Interviewer: We start with a nanobody against a DUF2288 domain-containing protein from Pseudomonadota.

Target sequence: MTDTSPLSSADQQLLRAKLNTETARIHWQELQRYFAAGKLISVAAELDLIEVAYQLASDNAAQLQQWLAAGLVQRVQDDQASQWQADEQEFWAVVVRPWVVIQPMKKEAH

Starting design: QVKLEESGGGSVQTGGSLRLTCAASGRAFSRAVVGWFRQAPGKEREFVSGINATGSSTGYADSVKGRFTISRDNAKNTVDLQMNSLKPEDTAIYYCAAGYLTTDSSAEEWYDYWGQGTQVTVSS

Backbone model:
Amino acid sequence: MTDTSPLSSADQQLLRAKLNTETARIHWQELQRYFAAGKLISVAAELDLIEVAYQLASDNAAQLQQWLAAGLVQRVQDDQASQWQADEQEFWAVVVRPWVVIQPMKKEAH
Amino acid sequence: QVKLEESGGGSVQTGGSLRLTCAASGRAFSRAVVGWFRQAPGKEREFVSGINATGSSTGYADSVKGRFTISRDNAKNTVDLQMNSLKPEDTAIYYCAAGYLTTDSSAEEWYDYWGQGTQVTVSS
């Protein structure tokens, strides 16, 4: 019972809620220039976009390195960009300066 | 694709009023953050006012607070800027801009679509 810190846990919840509120639905067309500037980070479907954005905003290098090594988080690659352009893909996107963190929306989910 | 067209510009005397309208064609404008920017001769383009997709949050540059009001009508795909108590220093080309990322509405880098601009001239 000694390891509870409501203030620290509450601060974490507030940041996640802020990132969730700032998450937008966006088409690849509006992301293309951020790809060209090298600002896009993609998140694999099995991860929670808000959790990735939270850890990025919190500068948790260890967690980010694990996701990068596993290929679950990565800078958007040329072949991905070409496919998404062709598919007119939609994304959930949230800004964590200087990055735009994106996760493809599943077409079957509509 | 969103295409933006500003209207309502013109010449007025100091103390006058103008209403600018940004009309959009295309889809998903109701999900866009919209900003008004202005550029006077010899100056950098500066933020004037912004409004989020639902209209629940608005922002204003300090120089226009209390004089300008931004509003939107998503059924008509328009955003208006009501400009009251106009001053000569308000003279500029006014640009409407739209973007889809929810972040600082005053930063030009987050806007994807821009109108061609409309001239506002305020004489002494």

How does it sit?

Designer: Mostly through CDR3. Its Leu101 and Trp110 lie against a hydrophobic patch formed by target Ile26, Tyr34, Val95 and Val100, while Glu109 and Asp112 form salt bridges with target Arg97 and Arg33. Numbering is sequential along each chain. All structures and binding effects here are computed, not measured.

Interviewer: The first design is R31K+L101A. Arg31, in CDR1, hydrogen-bonds to the backbone of target Arg25, and Leu101 touches all four patch residues.

Designer: It comes out far behind in the prediction, with no reliable binding pose. Alanine probably leaves the patch underfilled, though the lysine may contribute.

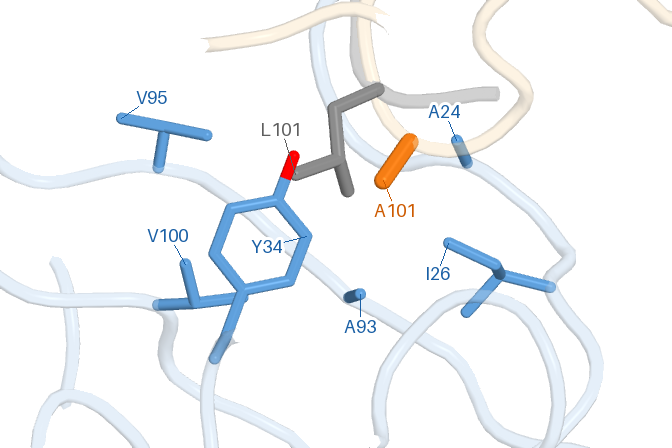
L101A on the earlier pose near target Ile26 and Tyr34, with the old side chain gray, the new one orange and target residues blue. Throughout, dashed lines are the polar contacts of just the one model drawn; some don't hold up in repeat predictions, and the text doesn't count them.

Interviewer: What about T103Y+E109D+W110E in CDR3? Thr103 touches target Val95, Glu109 pairs with target Arg97, and Trp110 covers much of the patch.

Designer: Predicted affinity is much lower, and the model cannot place the nanobody with confidence. A charge on that hydrophobic surface is a likely cost, but nothing isolates it.

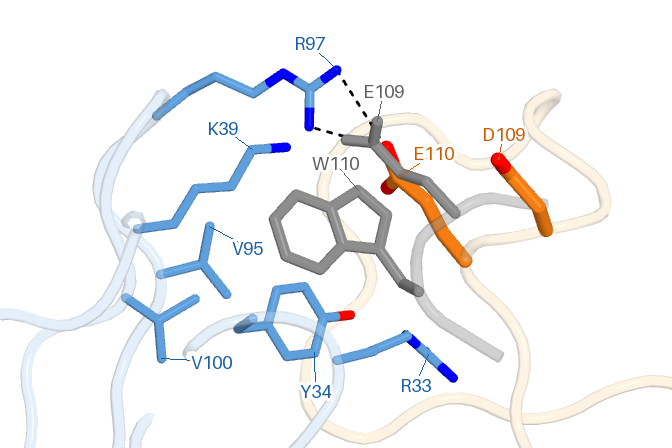
W110E and E109D with target Tyr34, Val95 and Arg97.

Interviewer: Next is T102W+T103S+D112P. The threonines touch target Glu22 and Val95, and Asp112 contacts target Glu30 and Arg33.

Designer: This is predicted to boost binding greatly and becomes the baseline. Trp102 rests on target Glu22, Ser103 only grazes the target, and Pro112 lies against target Arg33, although the salt bridge and two backbone hydrogen bonds to that arginine disappear. Tryptophan's broad surface may help, as may removing an acid beside target Glu30.

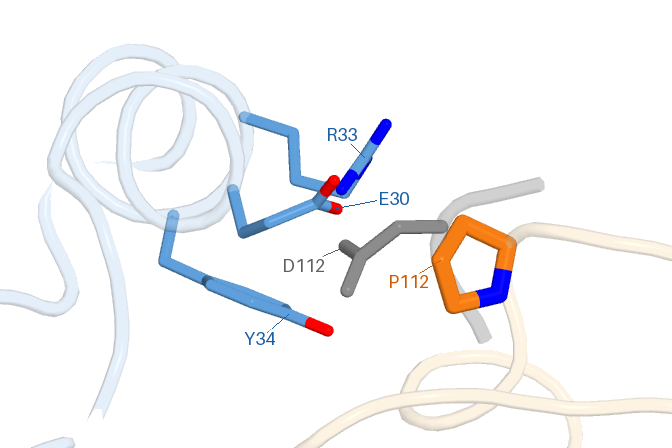
D112P with target Glu30, Arg33 and Tyr34.

Interviewer: And E109D alone? Glu109 now pairs with target Lys39, and its backbone hydrogen-bonds to target Tyr34.

Designer: That is computed to be unfavorable. Asp109 makes only glancing contact, losing both interactions. The charge is the same, so the shorter reach probably matters.

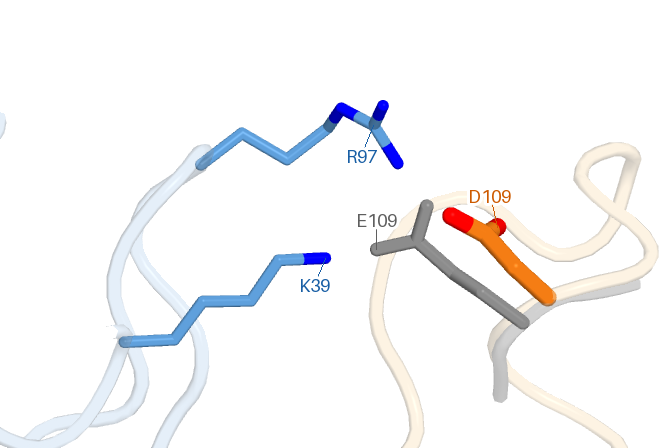
E109D with target Lys39 and Arg97.

Interviewer: Take W102T+S103F. Trp102 lies on target Glu22, and Ser103 skims target Val95 and Arg97.

Designer: It falls far behind the baseline in the prediction, without a dependable pose. The loop may miss the tryptophan, lack room for phenylalanine, or both.

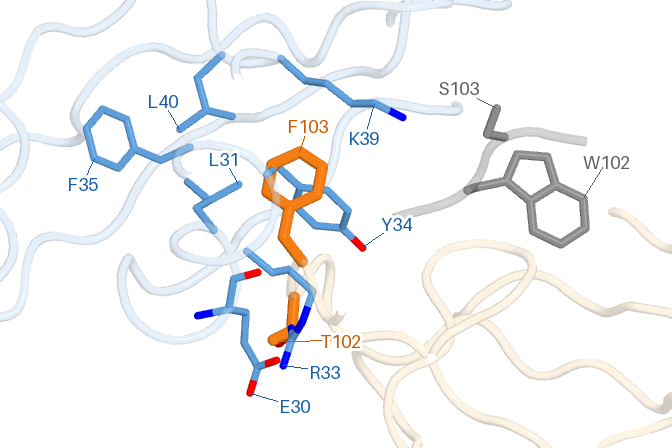
S103F and W102T on the earlier pose, with target Arg33, Tyr34 and Phe35.

Interviewer: How does R31N+L101I fare? Arg31 is close to the like-charged target Arg25, and Leu101 sits in the patch.

Designer: It is predicted to be strongly deleterious. Asn31 has no lasting contact. Ile101 reaches the same four residues, but Trp102 loses target Glu22. Isoleucine branches nearer the backbone and might shift the loop, though Arg31 may also be missed.

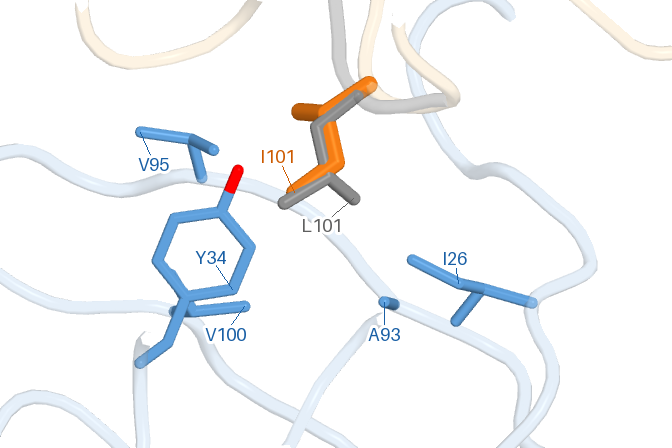
L101I with target Ile26, Tyr34, Val95 and Val100.

Interviewer: Then R27D+Y100G. Arg27, in CDR1, hydrogen-bonds to target Gln29, and Tyr100 rests on target Ile26 and Glu30.

Designer: Predicted affinity drops sharply, and no convincing pose emerges. Glycine removes the ring and may loosen CDR3, while aspartate reverses a charge near an acidic spot on the target.

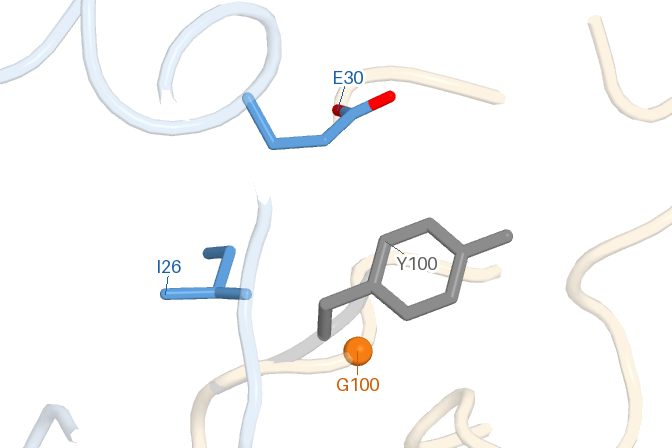
Y100G on the earlier pose, with target Ile26 and Glu30.

Interviewer: What of R27D+P112F, which alters that contact with target Gln29 and the proline against target Arg33?

Designer: The pair is computed to be highly unfavorable. Phe112 still meets target Arg33, but Asp27 makes no stable contact. The lost hydrogen bond could be responsible, as could losing proline's rigidity.

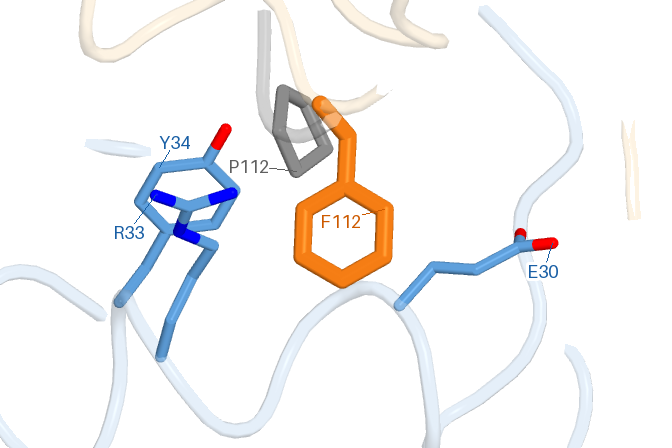
P112F with target Glu30, Arg33 and Tyr34.

Interviewer: Consider R27Y+L101K+S103R. These replace the partner of target Gln29, the leucine in the patch and the serine near target Arg97.

Designer: Together they are predicted to diminish binding severely, and the pose is uncertain. Lysine would put a charge among hydrophobic side chains, which seems the likeliest problem of the three.

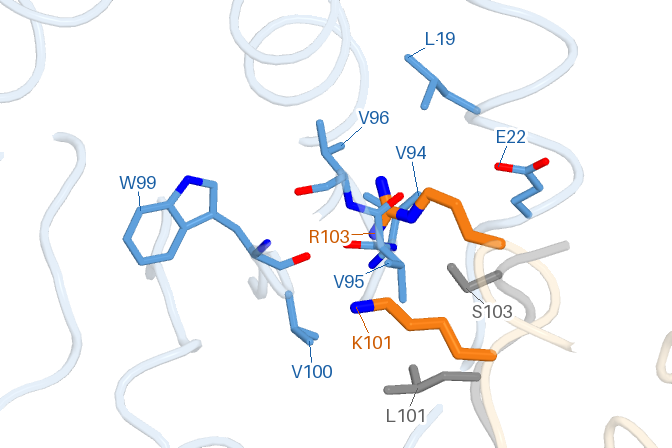
L101K and S103R on the earlier pose, with target Glu22, Val95 and Val100.

Interviewer: And L101M by itself, at the leucine's four-residue patch?

Designer: It comes out behind in the prediction. Met101 keeps those contacts and adds target Leu31, so lost contacts don't explain it. A flexible chain may simply fit less snugly than leucine.

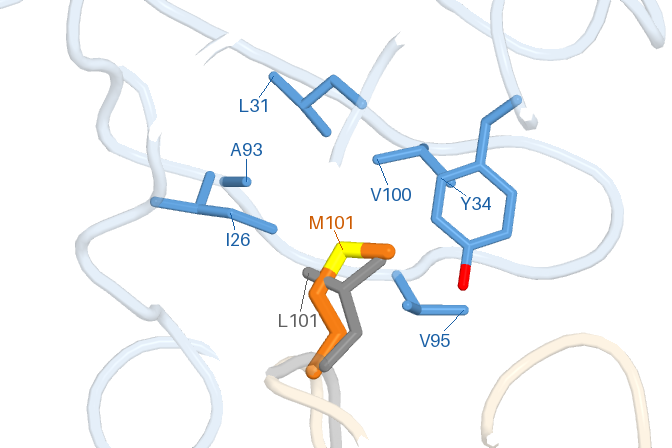
L101M with target Ile26, Leu31, Tyr34 and Val95.

Interviewer: Now A53W, in CDR2, where the alanine has no consistent contact with the target.

Designer: This is predicted to be beneficial and joins the baseline. Trp53 lies across target Glu22, Thr23 and Ala24, where a helix gives way to a strand. The large ring apparently covers surface that alanine cannot reach.

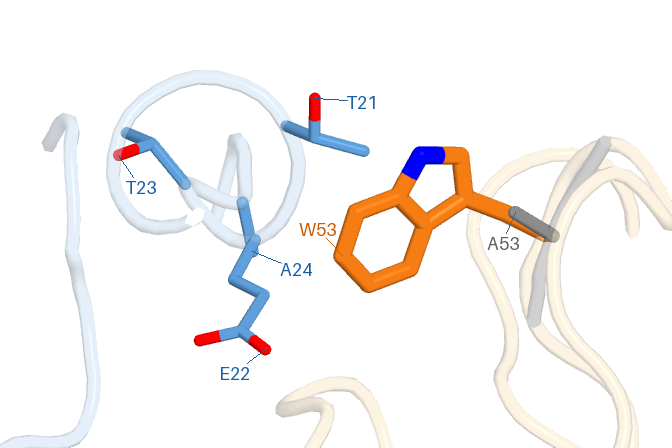
A53W with target Glu22, Thr23 and Ala24.

Interviewer: What happens with Y100F+L101S? Tyr100 touches target Ile26 and Glu30, beside Leu101 in the patch.

Designer: Predicted affinity is far lower, with no trustworthy pose. Phenylalanine removes only a hydroxyl, so I suspect the small, polar serine more.

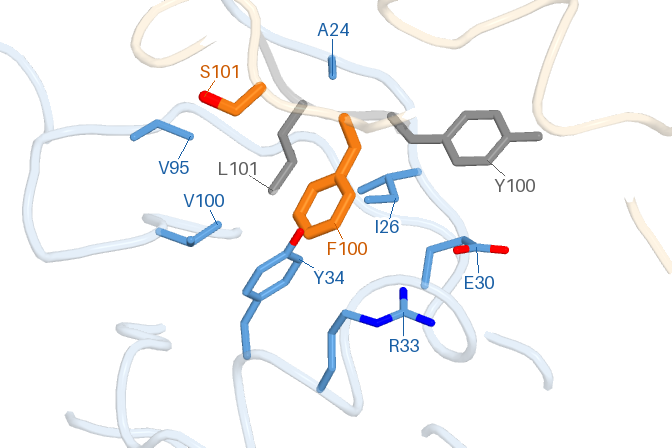
Y100F and L101S on the earlier pose, with target Ile26, Glu30 and Tyr34.

Interviewer: How about W110F? Trp110 contacts target Tyr34, Val95 and Val100.

Designer: It is predicted to be about neutral, and the baseline keeps tryptophan. Phe110 touches the same three residues, and Ser105 gains a hydrogen bond to target Arg97. A smaller aromatic ring seems sufficient here.

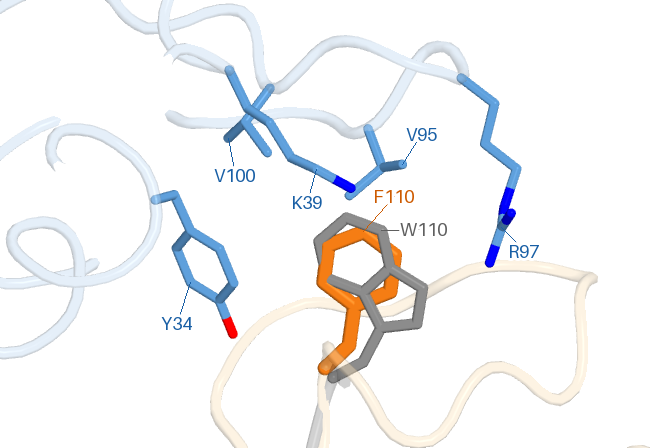
W110F with target Tyr34, Val95 and Val100.

Interviewer: Next, R27W+L101I+E109T. Arg27 now contacts both target Gln29 and Glu30, Leu101 fills the patch, and Glu109 pairs with target Lys39.

Designer: The combination is computed to be very unfavorable. Trp27 finds no regular partner, Ile101 loses target Val95 and Val100, and Thr109 keeps only the backbone bond to target Tyr34. Ser103 picks up target Val95, but that probably cannot offset two lost salt bridges and thinner packing.

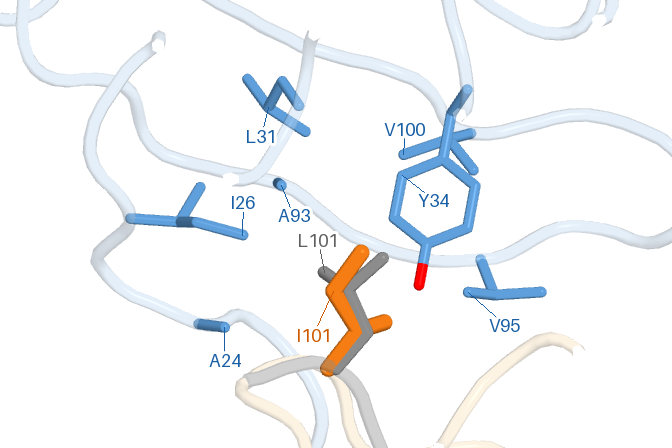
L101I with target Ile26, Tyr34, Val95 and Val100.

Interviewer: And Y100F+S105F? Tyr100 lies on target Ile26 and Glu30, and Ser105 against target Arg97.

Designer: This comes out ahead in the prediction and becomes the baseline. Phe100 keeps both contacts, while Phe105 has no persistent one. Trp102 gains target Thr21 and Ser103 settles on target Val95, although Glu109 loses its backbone bond to target Tyr34. The loop may seat better, but neither change can be credited alone.

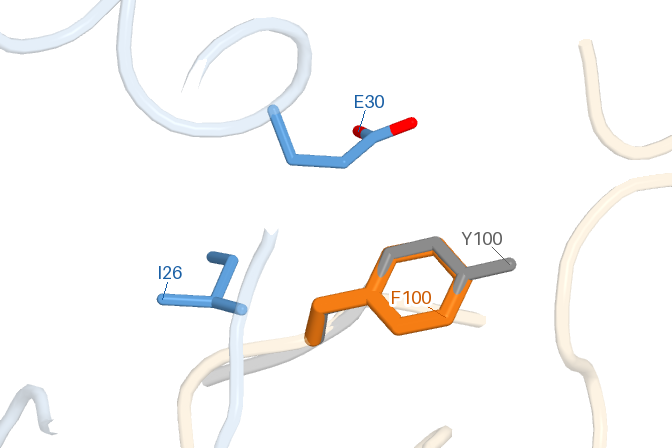
Y100F with target Ile26 and Glu30.

Interviewer: Take R31K+W53F+L101V. Arg31 now lies on target Arg25 and pairs with target Glu90, Trp53 covers target Glu22 through Ala24, and Leu101 holds the patch.

Designer: Predicted binding weakens greatly. Lys31 and Phe53 lose steady contact, and Val101 retains only target Tyr34 and Val95. Tyr113 gains a hydrogen bond to target Arg33, but all three smaller side chains appear to fall short.

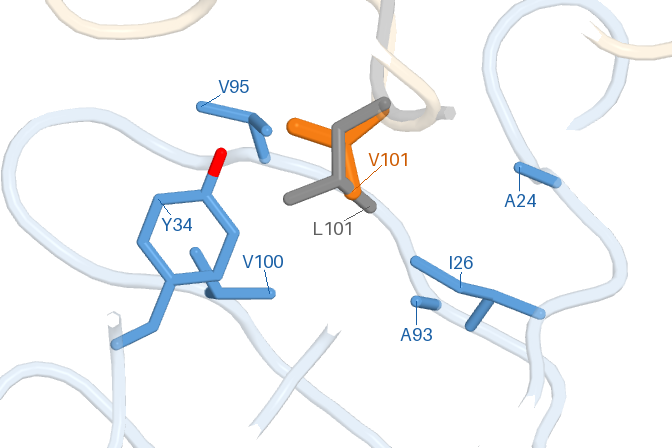
L101V with target Ile26, Tyr34, Val95 and Val100.

Interviewer: What about W102T+E109D? Trp102 touches target Thr21 and Glu22, and Glu109 pairs with target Lys39.

Designer: It is predicted to be markedly deleterious. Thr102 just brushes the target, and Asp109 pairs with target Arg97 instead. E109D alone costs less on an earlier baseline, which suggests the tryptophan matters.

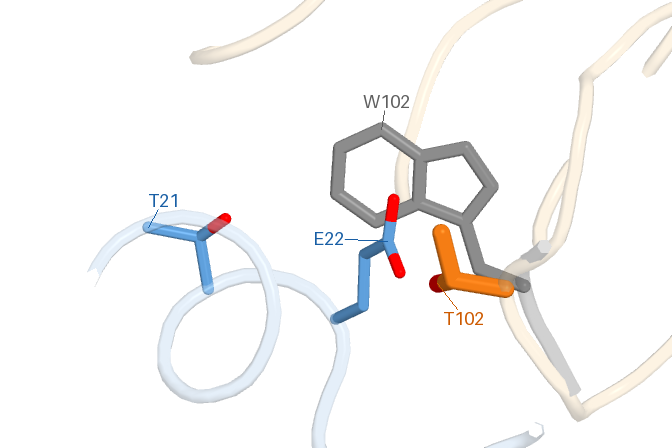
W102T with target Thr21 and Glu22.

Interviewer: Then L101M+D104Y+A107P. Leu101 is in the patch, while Asp104 and Ala107 scarcely reach target Arg97.

Designer: This lands far behind in the prediction, with no well-defined pose. Methionine alone has a milder predicted cost, so the other changes may disturb the loop's shape.

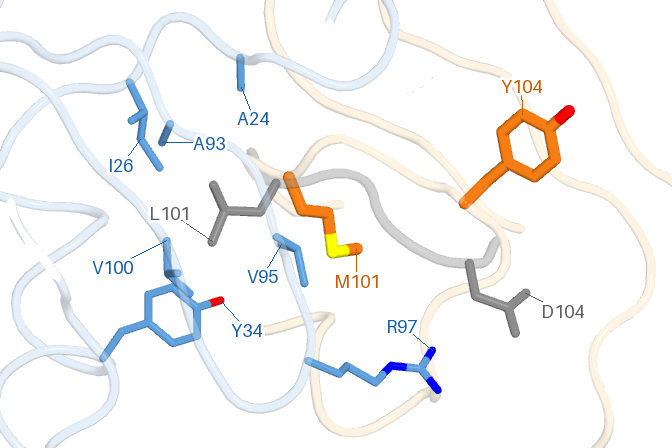
L101M and D104Y on the earlier pose, with target Tyr34, Val95 and Arg97.

Interviewer: And R31D+F100S+W110F? Arg31 contacts target Arg25 and Glu90, Phe100 meets target Ile26 and Glu30, and Trp110 lies on the patch.

Designer: Predicted affinity is lower. Asp31 loses its hold, while Ser100 still touches target Ile26 and hydrogen-bonds to target Glu30. Phe110 keeps its contacts. Pro112 gains target Glu30, but Tyr113 loses its hydrogen bond there, and Trp53 loses target Thr23. Since W110F alone looks neutral, the other two are likelier causes.

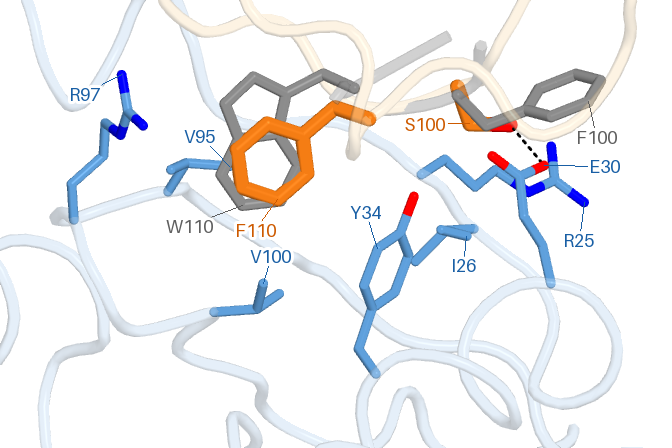
W110F and F100S with target Ile26, Glu30, Tyr34 and Val95.

Interviewer: Which design is best overall?

Designer: The one carrying A53W+Y100F+T102W+T103S+S105F+D112P. Its modelled interface is confident, and its predicted affinity is much higher than the starting design's.

Final design: QVKLEESGGGSVQTGGSLRLTCAASGRAFSRAVVGWFRQAPGKEREFVSGINWTGSSTGYADSVKGRFTISRDNAKNTVDLQMNSLKPEDTAIYYCAAGFLWSDFSAEEWYPYWGQGTQVTVSS

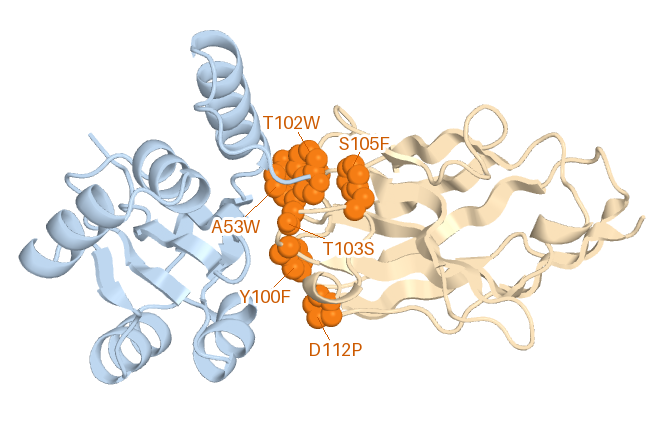
The final complex, with the target pale blue, the binder pale orange and the changed side chains as orange spheres.

Interviewer: So what does this target want from a binder?

Designer: The predictions favor a hydrophobic center on target Ile26, Tyr34, Val95 and Val100, with leucine at binder position 101 and tryptophan or phenylalanine at 110. Every design replacing Leu101 falls behind, though only methionine is tried alone. Beside that center, they favor Trp53 and Trp102 over target Thr21 through Ala24, and an aromatic ring at 100 against target Ile26 and Glu30. Ser103, Phe105 and Pro112 belong to favored combinations, without individual evidence.

Around the rim, the favored design uses long polar side chains: Arg27 to target Gln29, Arg31 to target Glu90, Glu109 to target Lys39 and Tyr113 to target Glu30. The predictions argue against putting charged or small residues in the patch, shrinking Trp53 or Trp102, shortening Glu109, and replacing the CDR1 arginines, though those arginines only ever change alongside other residues.